Changing a nanobody against FliS

The target is the flagellar export chaperone FliS from Micrococcaceae: MMNPALKRAQLNREAILSASPARLLTMLYDRLLVDLNRAEAAQLSGNWPAASENLVHAQSIIAELISSLNSDLWSGATQLHSLYAFSTQLLIDANIKRDPALTRQAITLMEPLRQTWHEAASAPAVPVVGGEHIG

The starting nanobody, numbered sequentially along its chain, is: DVQLQESGGGLVQAGGSLRLSCAASGSIDDFLILGWWRQAPGKEREFVARIFGGESTYLADSVKGRFTISIDSAENTLALQMNRLKPEDTAVYYCFALALGAYWGQGTQVTVSS

Predicted starting complex, target first:
């Protein structure tokens, strides 16, 4: 009999492998916003190690979004890549300068995108440009 | 810095139509997201319609089939065509643009009388 922890890991893997590209993107953005909000809260309370941990994790999510972006497949890819690069710099600066306003600025940029991807995941009439690499 | 200016709001009877326009100070083709939100008195601002990457359109369920969003690159404007208006569409309508910043217009009032 498979133990509960092993079964949970197998079920999680199967869910990830079956997710649509839009759903995978929304999961990444949801986690990104969690990291950013935690980082801002940590910065405001002076918990700099926790702030740095969450900001670094957020940067790795943005790196994944950048690597998944296929700039040759749709007209918005250049603008999206620029926004990702700019946001990465904001997070680096937010961490180095211990500046929650820069973290908040990143949240302000990412939240409209998160909403867009959630709507794309539920609205099948809109073409998905670039397939699985749309970031 | 980007300036957004809405126009085309007004008073209209239920079942009527209005066309909102949003002029941008920068090139409208440079924005990742262009769209419209609205806010009725005492309510939170809610999504109406947006264009992503200049190509993909999304509309809120409450306006789908009645509203159309479009870009006119030659006029450098974003438009919202609102047909079969209902009293529930009464709100201040805000233009929104996203690039390396998030920008809002000042809003234009739409009032739909029954």
């Amino acid at each position: 009999m498979m133990n509960p922890a092993l079964k949970r890991a197998q079920l999680n893997r199967e869910a990830i492998l079956s997710a649509s590209p839009a759903r995978l993107l929304t999961m990444l953005y949801d986690r990104l916003l969690v990291d950013l909000n935690r980082a801002e809260a940590a910065q405001l309370s002076g918990n700099w190690p926790a702030a740095s941990e969450n900001l670094v994790h957020a940067q790795s999510i943005i790196a994944e979004l950048i690597s998944s972006l296929n700039s040759d497949l749709w007209s918005g890819a250049t603008q999206l890549h620029s926004l990702y690069a700019f946001s990465t710099q904001l997070l680096i600066d937010a961490n180095i300068k211990r500046d929650p306003a820069l973290t908040r600025q990143a949240i302000t940029l990412m939240e409209p995108l998160r909403q867009t991807w959630h709507e794309a995941a539920s609205a099948p009439a809109v073409p998905v440009v670039g397939g699985e690499h749309i970031g | 810095d980007v300036q957004l200016q809405e126009s085309g709001g007004g008073l209209v009877q239920a079942g009527g139509s209005l066309r909102l326009s949003c002029a941008a100070s920068g090139s409208i083709d440079d924005f990742l997201i262009l769209g419209w939100w609205r806010q009725a008195p005492g309510k939170e601002r809610e999504f109406v319609a947006r264009i992503f990457g200049g190509e993909s359109t999304y509309l809120a369920d409450s306006v789908k089939g009645r509203f159309t969003i479009s870009i006119d690159s030659a006029e450098n404007t974003l438009a919202l065509q609102m047909n079969r208006l209902k009293p529930e569409d009464t709100a201040v309508y805000y233009c929104f643009a996203l690039a390396l910043g998030a920008y809002w217009g000042q809003g234009t009032q739409v009032t739909v009388s029954s």

Every structure and binding outcome here is a computer prediction, not a measurement.

Would changing binder Asp30 to Trp improve on the starting design? No, it is a large predicted setback. Asp30, in CDR1, only grazes target Gln79, and with Trp there the binder has no reliable placement. A bulky ring may crowd this edge or disturb the loop. The starting design remains the template, the best design so far, on which each step builds.

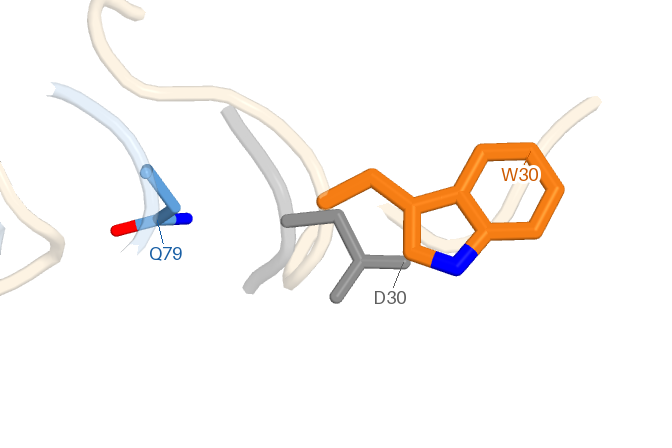
Binder Asp30 to Trp beside target Gln79, with the old side chain gray, the new one orange and target residues blue. In every panel, a dashed line is a polar contact in that particular model; a bond that most other predictions lack is treated as absent in the text.

Would binder Gly53 to Ala be a step backward? No, it is a predicted step forward. In CDR2, Gly53 makes a backbone hydrogen bond to target Ser75, whereas Ala lightly touches target Trp74, Ser75 and Gly76. These contacts hardly explain the gain, but Ala is less flexible than Gly and may steady the loop. Ala53 joins the template.

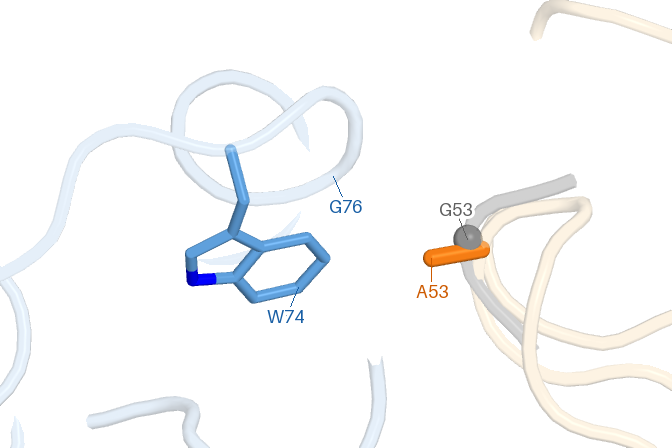
Binder Gly53 to Ala near target Trp74 and Gly76.

Is there any binding benefit from binder Thr57 to Ile with Phe96 to Ile? None; the pair is predicted to be a major liability and is dropped. Thr57 in CDR2 has no lasting target contact, while Phe96 in CDR3 rests against target Pro112. The variant cannot be placed with confidence. Aromatic rings stack well against proline, so losing the ring is a plausible cause, though this step cannot separate the changes.

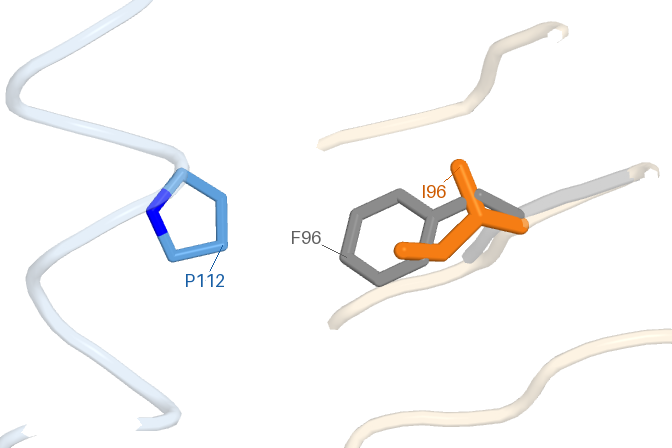
Binder Phe96 to Ile near target Pro112, with the variant overlaid on the earlier design's pose.

Would binder Ser56 to Gly with Leu100 to Met make binding worse or better? Much worse, by prediction, so the template stands. Ser56 in CDR2 merely brushes target Gly131, but Leu100 in CDR3 nestles against target Leu83 and Phe86. No dependable binding arrangement emerges for the variant. Both replacements add flexibility, which could loosen CDR2 or spoil the hydrophobic fit of CDR3.

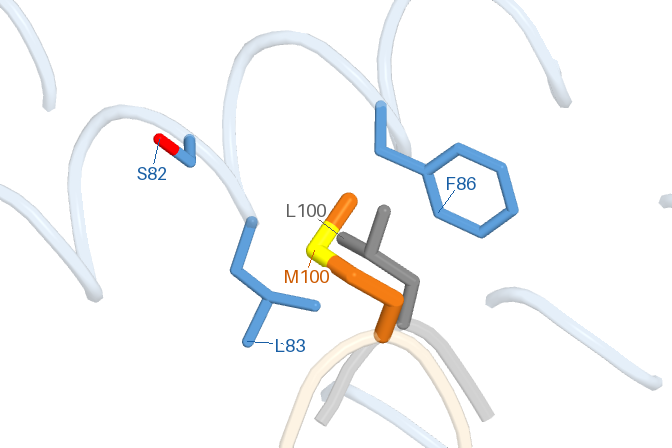
Binder Leu100 to Met beside target Ser82, Leu83 and Phe86.

Does binder Arg50 to Asn with Thr57 to Ile give the target a stronger partner? Yes, a stronger one is predicted, and both changes enter the template. Arg50 in CDR2 lies against target Gln115 and Thr116, hydrogen bonding to the backbone of the first and also to the second. The shorter Asn keeps only a hydrogen bond to Thr116, while Ile57 finds a contact with target Gly131.

The binder shifts: its framework residues Trp37 and Phe47 meet target Gln115, its Ala102 meets target Thr108, and its Leu32 leaves target Leu113. Removing the long Arg may let the framework settle closer, although neither change can be credited alone. Since Ile57 is tolerated here, suspicion for its earlier result falls more on Phe96 to Ile.

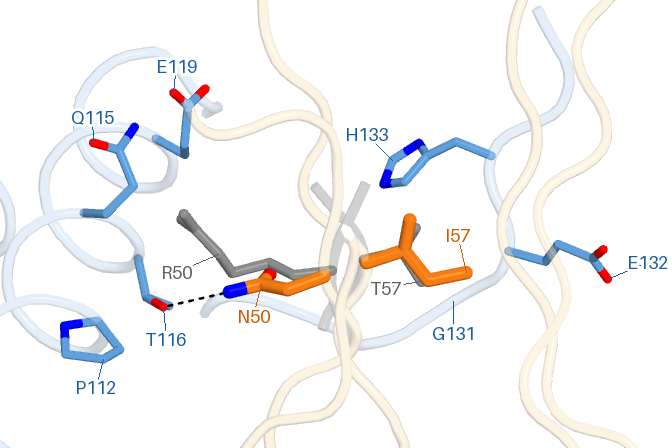
Binder Arg50 to Asn and Thr57 to Ile, with target Pro112, Gln115, Thr116, Glu119 and Gly131 among the residues shown.

Should we keep or toss binder Asp29 to Ser with Ser56 to Asp? Toss; predicted binding worsens. Asp29 in CDR1 has no steady contact in this template, and Ser just reaches target Gln79. Ser56 skims target Val128, and Asp loses that touch. The pose moves, bringing binder Leu32 onto target Gln79 and taking binder Ala102 off target Thr108. The displacement may matter more than these faint contacts, which do not settle the cause.

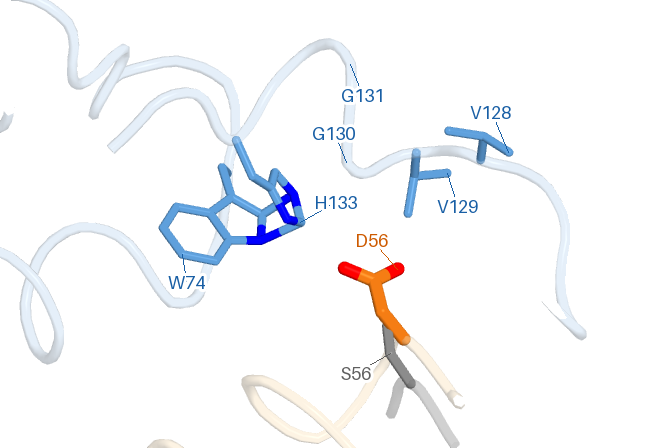
Binder Ser56 to Asp near target Trp74, Val128, Val129, Gly130, Gly131 and His133.

Would swapping the template for a variant with binder Leu32 to Asp and Phe52 to Pro be an improvement? No, it is a severe predicted setback, and is discarded. Leu32 in CDR1 leans on target Leu80, and Phe52 in CDR2 fits against target Trp74, Thr116 and Trp117. The variant finds no convincing position. Asp brings charge to a greasy contact, while Pro removes an aromatic ring and constrains the backbone; either could be enough.

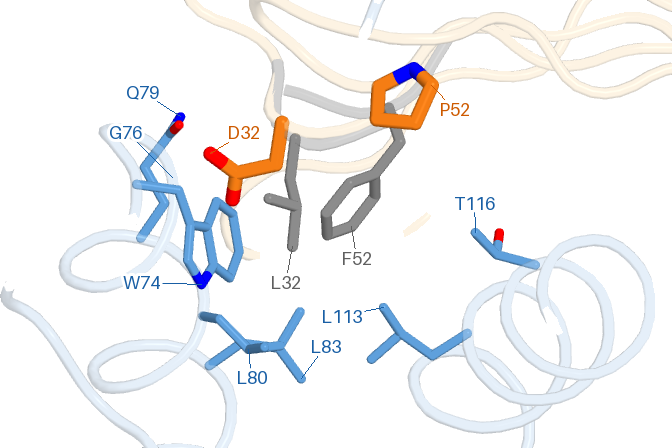
Binder Phe52 to Pro and Leu32 to Asp, overlaid on the earlier design's pose, near target residues including Trp74, Leu80 and Thr116.

Would binder Glu55 to Leu with Leu59 to His be a step backward? Yes, predicted binding declines, so neither CDR2 change stays. Glu55 lightly touches target Ser75, Gly130 and Gly131, whereas Leu holds no steady contact. His59 grazes target Glu119 just as Leu59 does. The binder shifts and its Leu100 gains target Ser82. Leu55 may be poorly suited to these small, polar surroundings, but the contacts give little explanation.

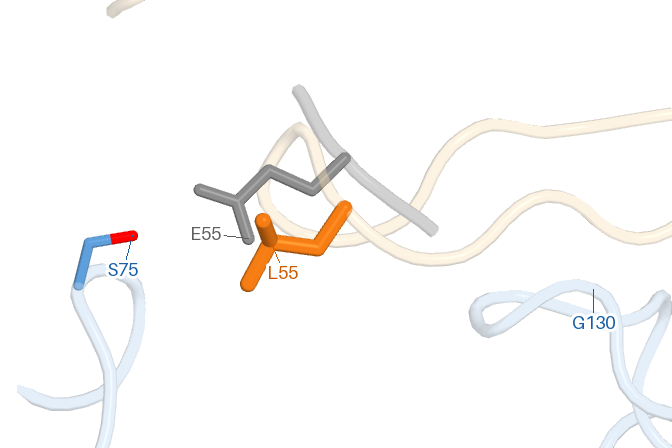
Binder Glu55 to Leu near target Ser75 and Gly130.

Is there any benefit from binder Glu55 to Asp with Phe96 to Trp? None; the prediction is a heavy loss, and the template is unchanged. The variant has no trustworthy pose. Asp keeps the charge of Glu55 but has less reach toward target Ser75, and Trp may be too large for the space Phe96 fills beside target Pro112. Both are possible causes.

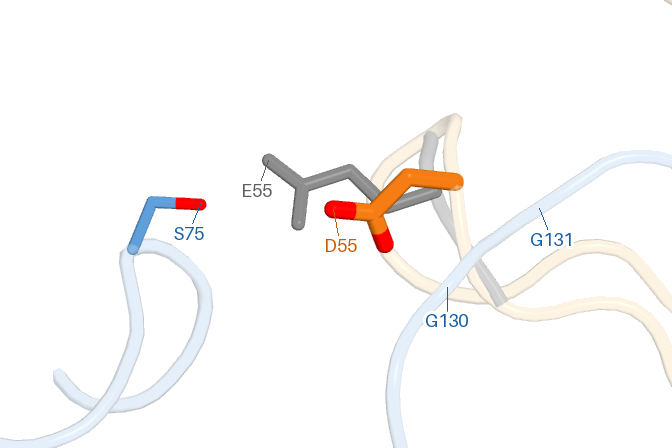
Binder Glu55 to Asp near target Ser75, Gly130 and Gly131, overlaid on the earlier design's pose.

Would binder Phe52 to Met with Phe96 to Tyr make binding worse or better? Far worse in the prediction, so both are left behind. Yet Met52 still meets target Trp74, Thr116 and Trp117, and Tyr96 still meets target Pro112. As the pose shifts, binder Leu32 gains target Gln79, and binder Leu100 trades target Leu83 for Ser82. Keeping the same neighbors need not mean keeping the fit: Met lacks a flat ring, and the hydroxyl of Tyr may be awkward to accommodate.

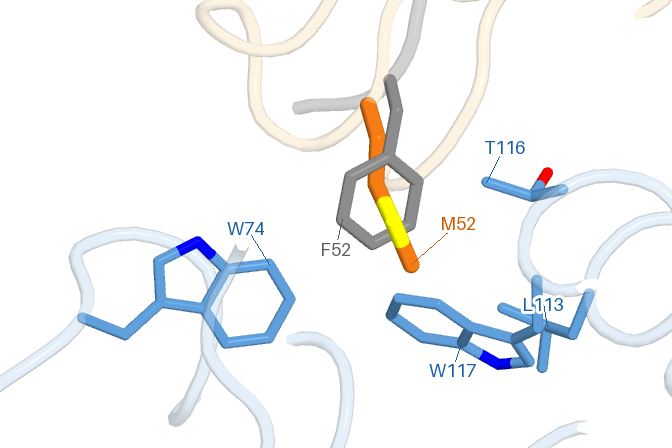
Binder Phe52 to Met among target Trp74, Leu113, Thr116 and Trp117.

Does binder Leu32 to Ile with Leu98 to Phe give the target a stronger partner? No, a much weaker one is predicted, and it is set aside. In the template, Leu32 contacts target Leu80, and Leu98 in CDR3 sits among target Leu83, Leu109, Pro112 and Leu113. The variant's placement is uncertain. Both replacements are hydrophobic, so shape is the likely problem: Phe may overfill the pocket, or Ile may branch too near the backbone.

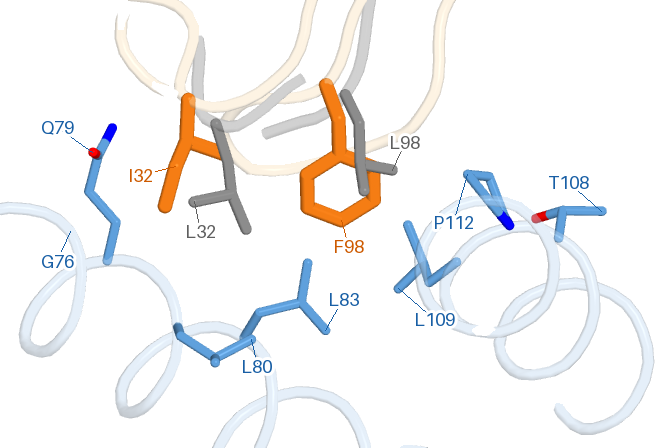
Binder Leu98 to Phe and Leu32 to Ile, overlaid on the earlier design's pose, near target residues including Leu80, Leu83, Leu109 and Pro112.

Keep or toss binder Leu98 to Val with Gly101 to Pro, both in CDR3? Toss; predicted binding falls sharply. The shorter Val retains target Pro112 but loses target Leu83, Leu109 and Leu113. Pro101 brushes target Gln105 as well as the Leu109 that Gly grazes, and binder Leu32 gains target Gln79. An underfilled hydrophobic pocket is a natural explanation, although Pro could also distort the loop.

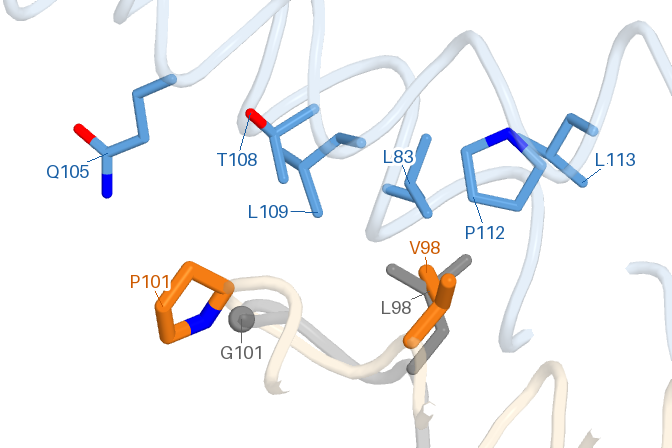
Binder Leu98 to Val and Gly101 to Pro near target Leu83, Gln105, Thr108, Leu109, Pro112 and Leu113.

Would a variant with binder Phe52 to Ile and Ile57 to Leu improve on the template? No, it is a big predicted setback and is not kept. Ile52 retains target Trp74, Thr116 and Trp117, but Leu57 loses target Gly131. The binder repositions, with its Leu32 gaining target Trp74, Gly76 and Gln79, its Ile33 leaving target Pro112, and its Tyr58 leaving target Thr116 and Glu119. The ring of Phe52 may help seat the whole binder, though it is never replaced alone.

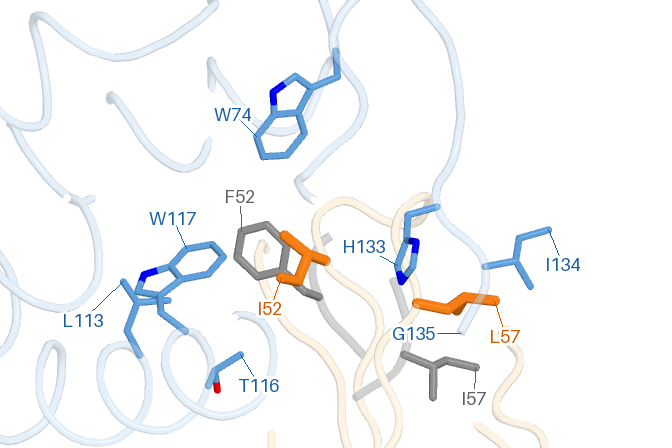
Binder Phe52 to Ile and Ile57 to Leu, with target Trp74, Leu113, Thr116, Trp117 and His133 among the residues shown.

Would binder Ser56 to His with Ala99 to Ser be a step backward? No, the prediction is a step forward, and both join the template. His56 grazes target Ala125 instead of Val128. In CDR3, Ser99 keeps the light touch of Ala on target Leu83 and Leu109, while binder Ala102 loses target Thr108. The contacts do not explain the gain or show which change supplies it.

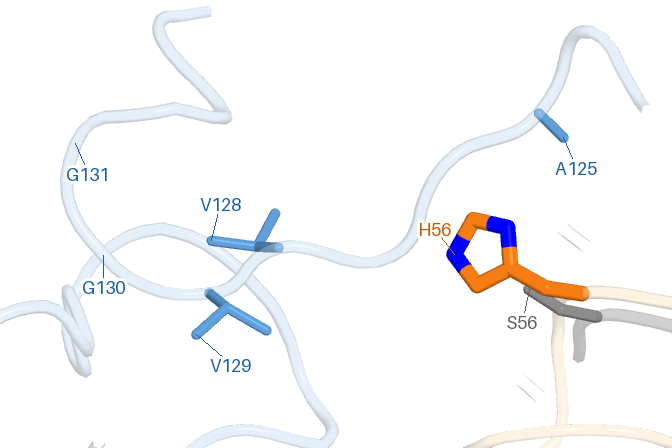
Binder Ser56 to His near target Ala125, Val128, Val129, Gly130 and Gly131.

Is there any benefit from binder Ile33 to Ser? None; it is a serious predicted liability and is rejected. Ile33 in CDR1 presses against target Pro112 and Leu113, and with Ser the binder has no well-defined position. This lone change suggests that a small polar group cannot replace the hydrophobic bulk here.

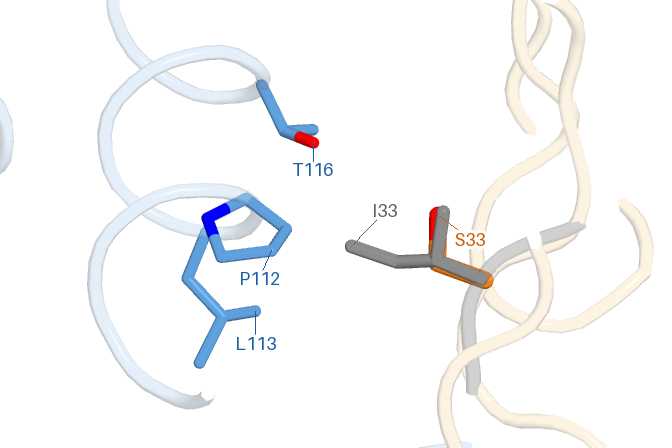
Binder Ile33 to Ser near target Pro112, Leu113 and Thr116, overlaid on the earlier design's pose.

Would binder Ile33 to Leu with Leu100 to Val make binding worse or better? Worse, by prediction, so the template holds. Leu33 keeps target Pro112 but loses Leu113, and Val100 keeps target Ser82 and Phe86 but loses Leu83. Binder Phe52 exchanges target Thr116 for Leu113, and binder Leu98 loses target Pro112. Altered branching and shorter reach probably leave the hydrophobic surface less snugly covered.

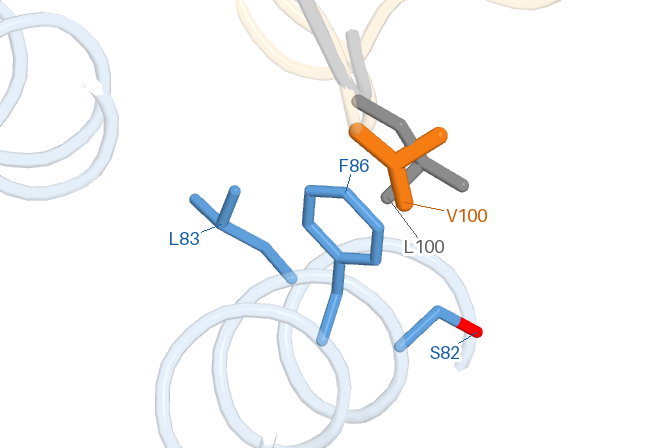
Binder Leu100 to Val beside target Ser82, Leu83 and Phe86.

The best design overall carries Arg50 to Asn, Gly53 to Ala, Ser56 to His, Thr57 to Ile and Ala99 to Ser. It is predicted to bind far better than the start, with a confidently modelled interface, and its sequence is: DVQLQESGGGLVQAGGSLRLSCAASGSIDDFLILGWWRQAPGKEREFVANIFAGEHIYLADSVKGRFTISIDSAENTLALQMNRLKPEDTAVYYCFALSLGAYWGQGTQVTVSS

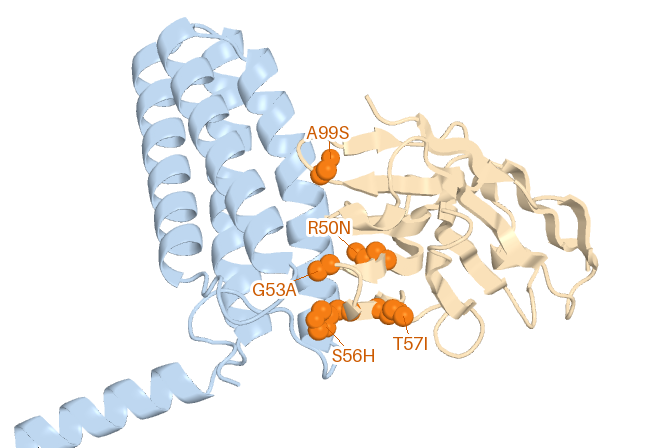
The whole final complex, with the target pale blue, the binder pale orange and side chains that differ from the start as orange spheres.

The predictions favor closely fitted hydrophobic side chains against the target's helices. On the binder, that means Leu32 against target Leu80, Ile33 against target Pro112 and Leu113, Phe96 against target Pro112, Leu98 against target Leu109, Pro112 and Leu113, and Leu100 against target Ser82, Leu83 and Phe86. Binder aromatics extend the interface: Phe52 meets target Trp74, Thr116 and Trp117, Tyr58 meets target Thr116, Glu119 and Ala120, and Trp37 and Phe47 meet target Gln115.

The favored polar contacts are hydrogen bonds from binder Asn50 to target Thr116, binder Glu55 to target Ser75, and the backbone of binder Asp30 to target Gln79. Gains come in and around CDR2 and at binder position 99, with Ala53 the only one isolated. The predictions argue against a bulky ring at binder position 30, polar groups in place of the hydrophobic anchors, and even conservative changes to those anchors' size or branching, though most of that evidence comes from paired changes.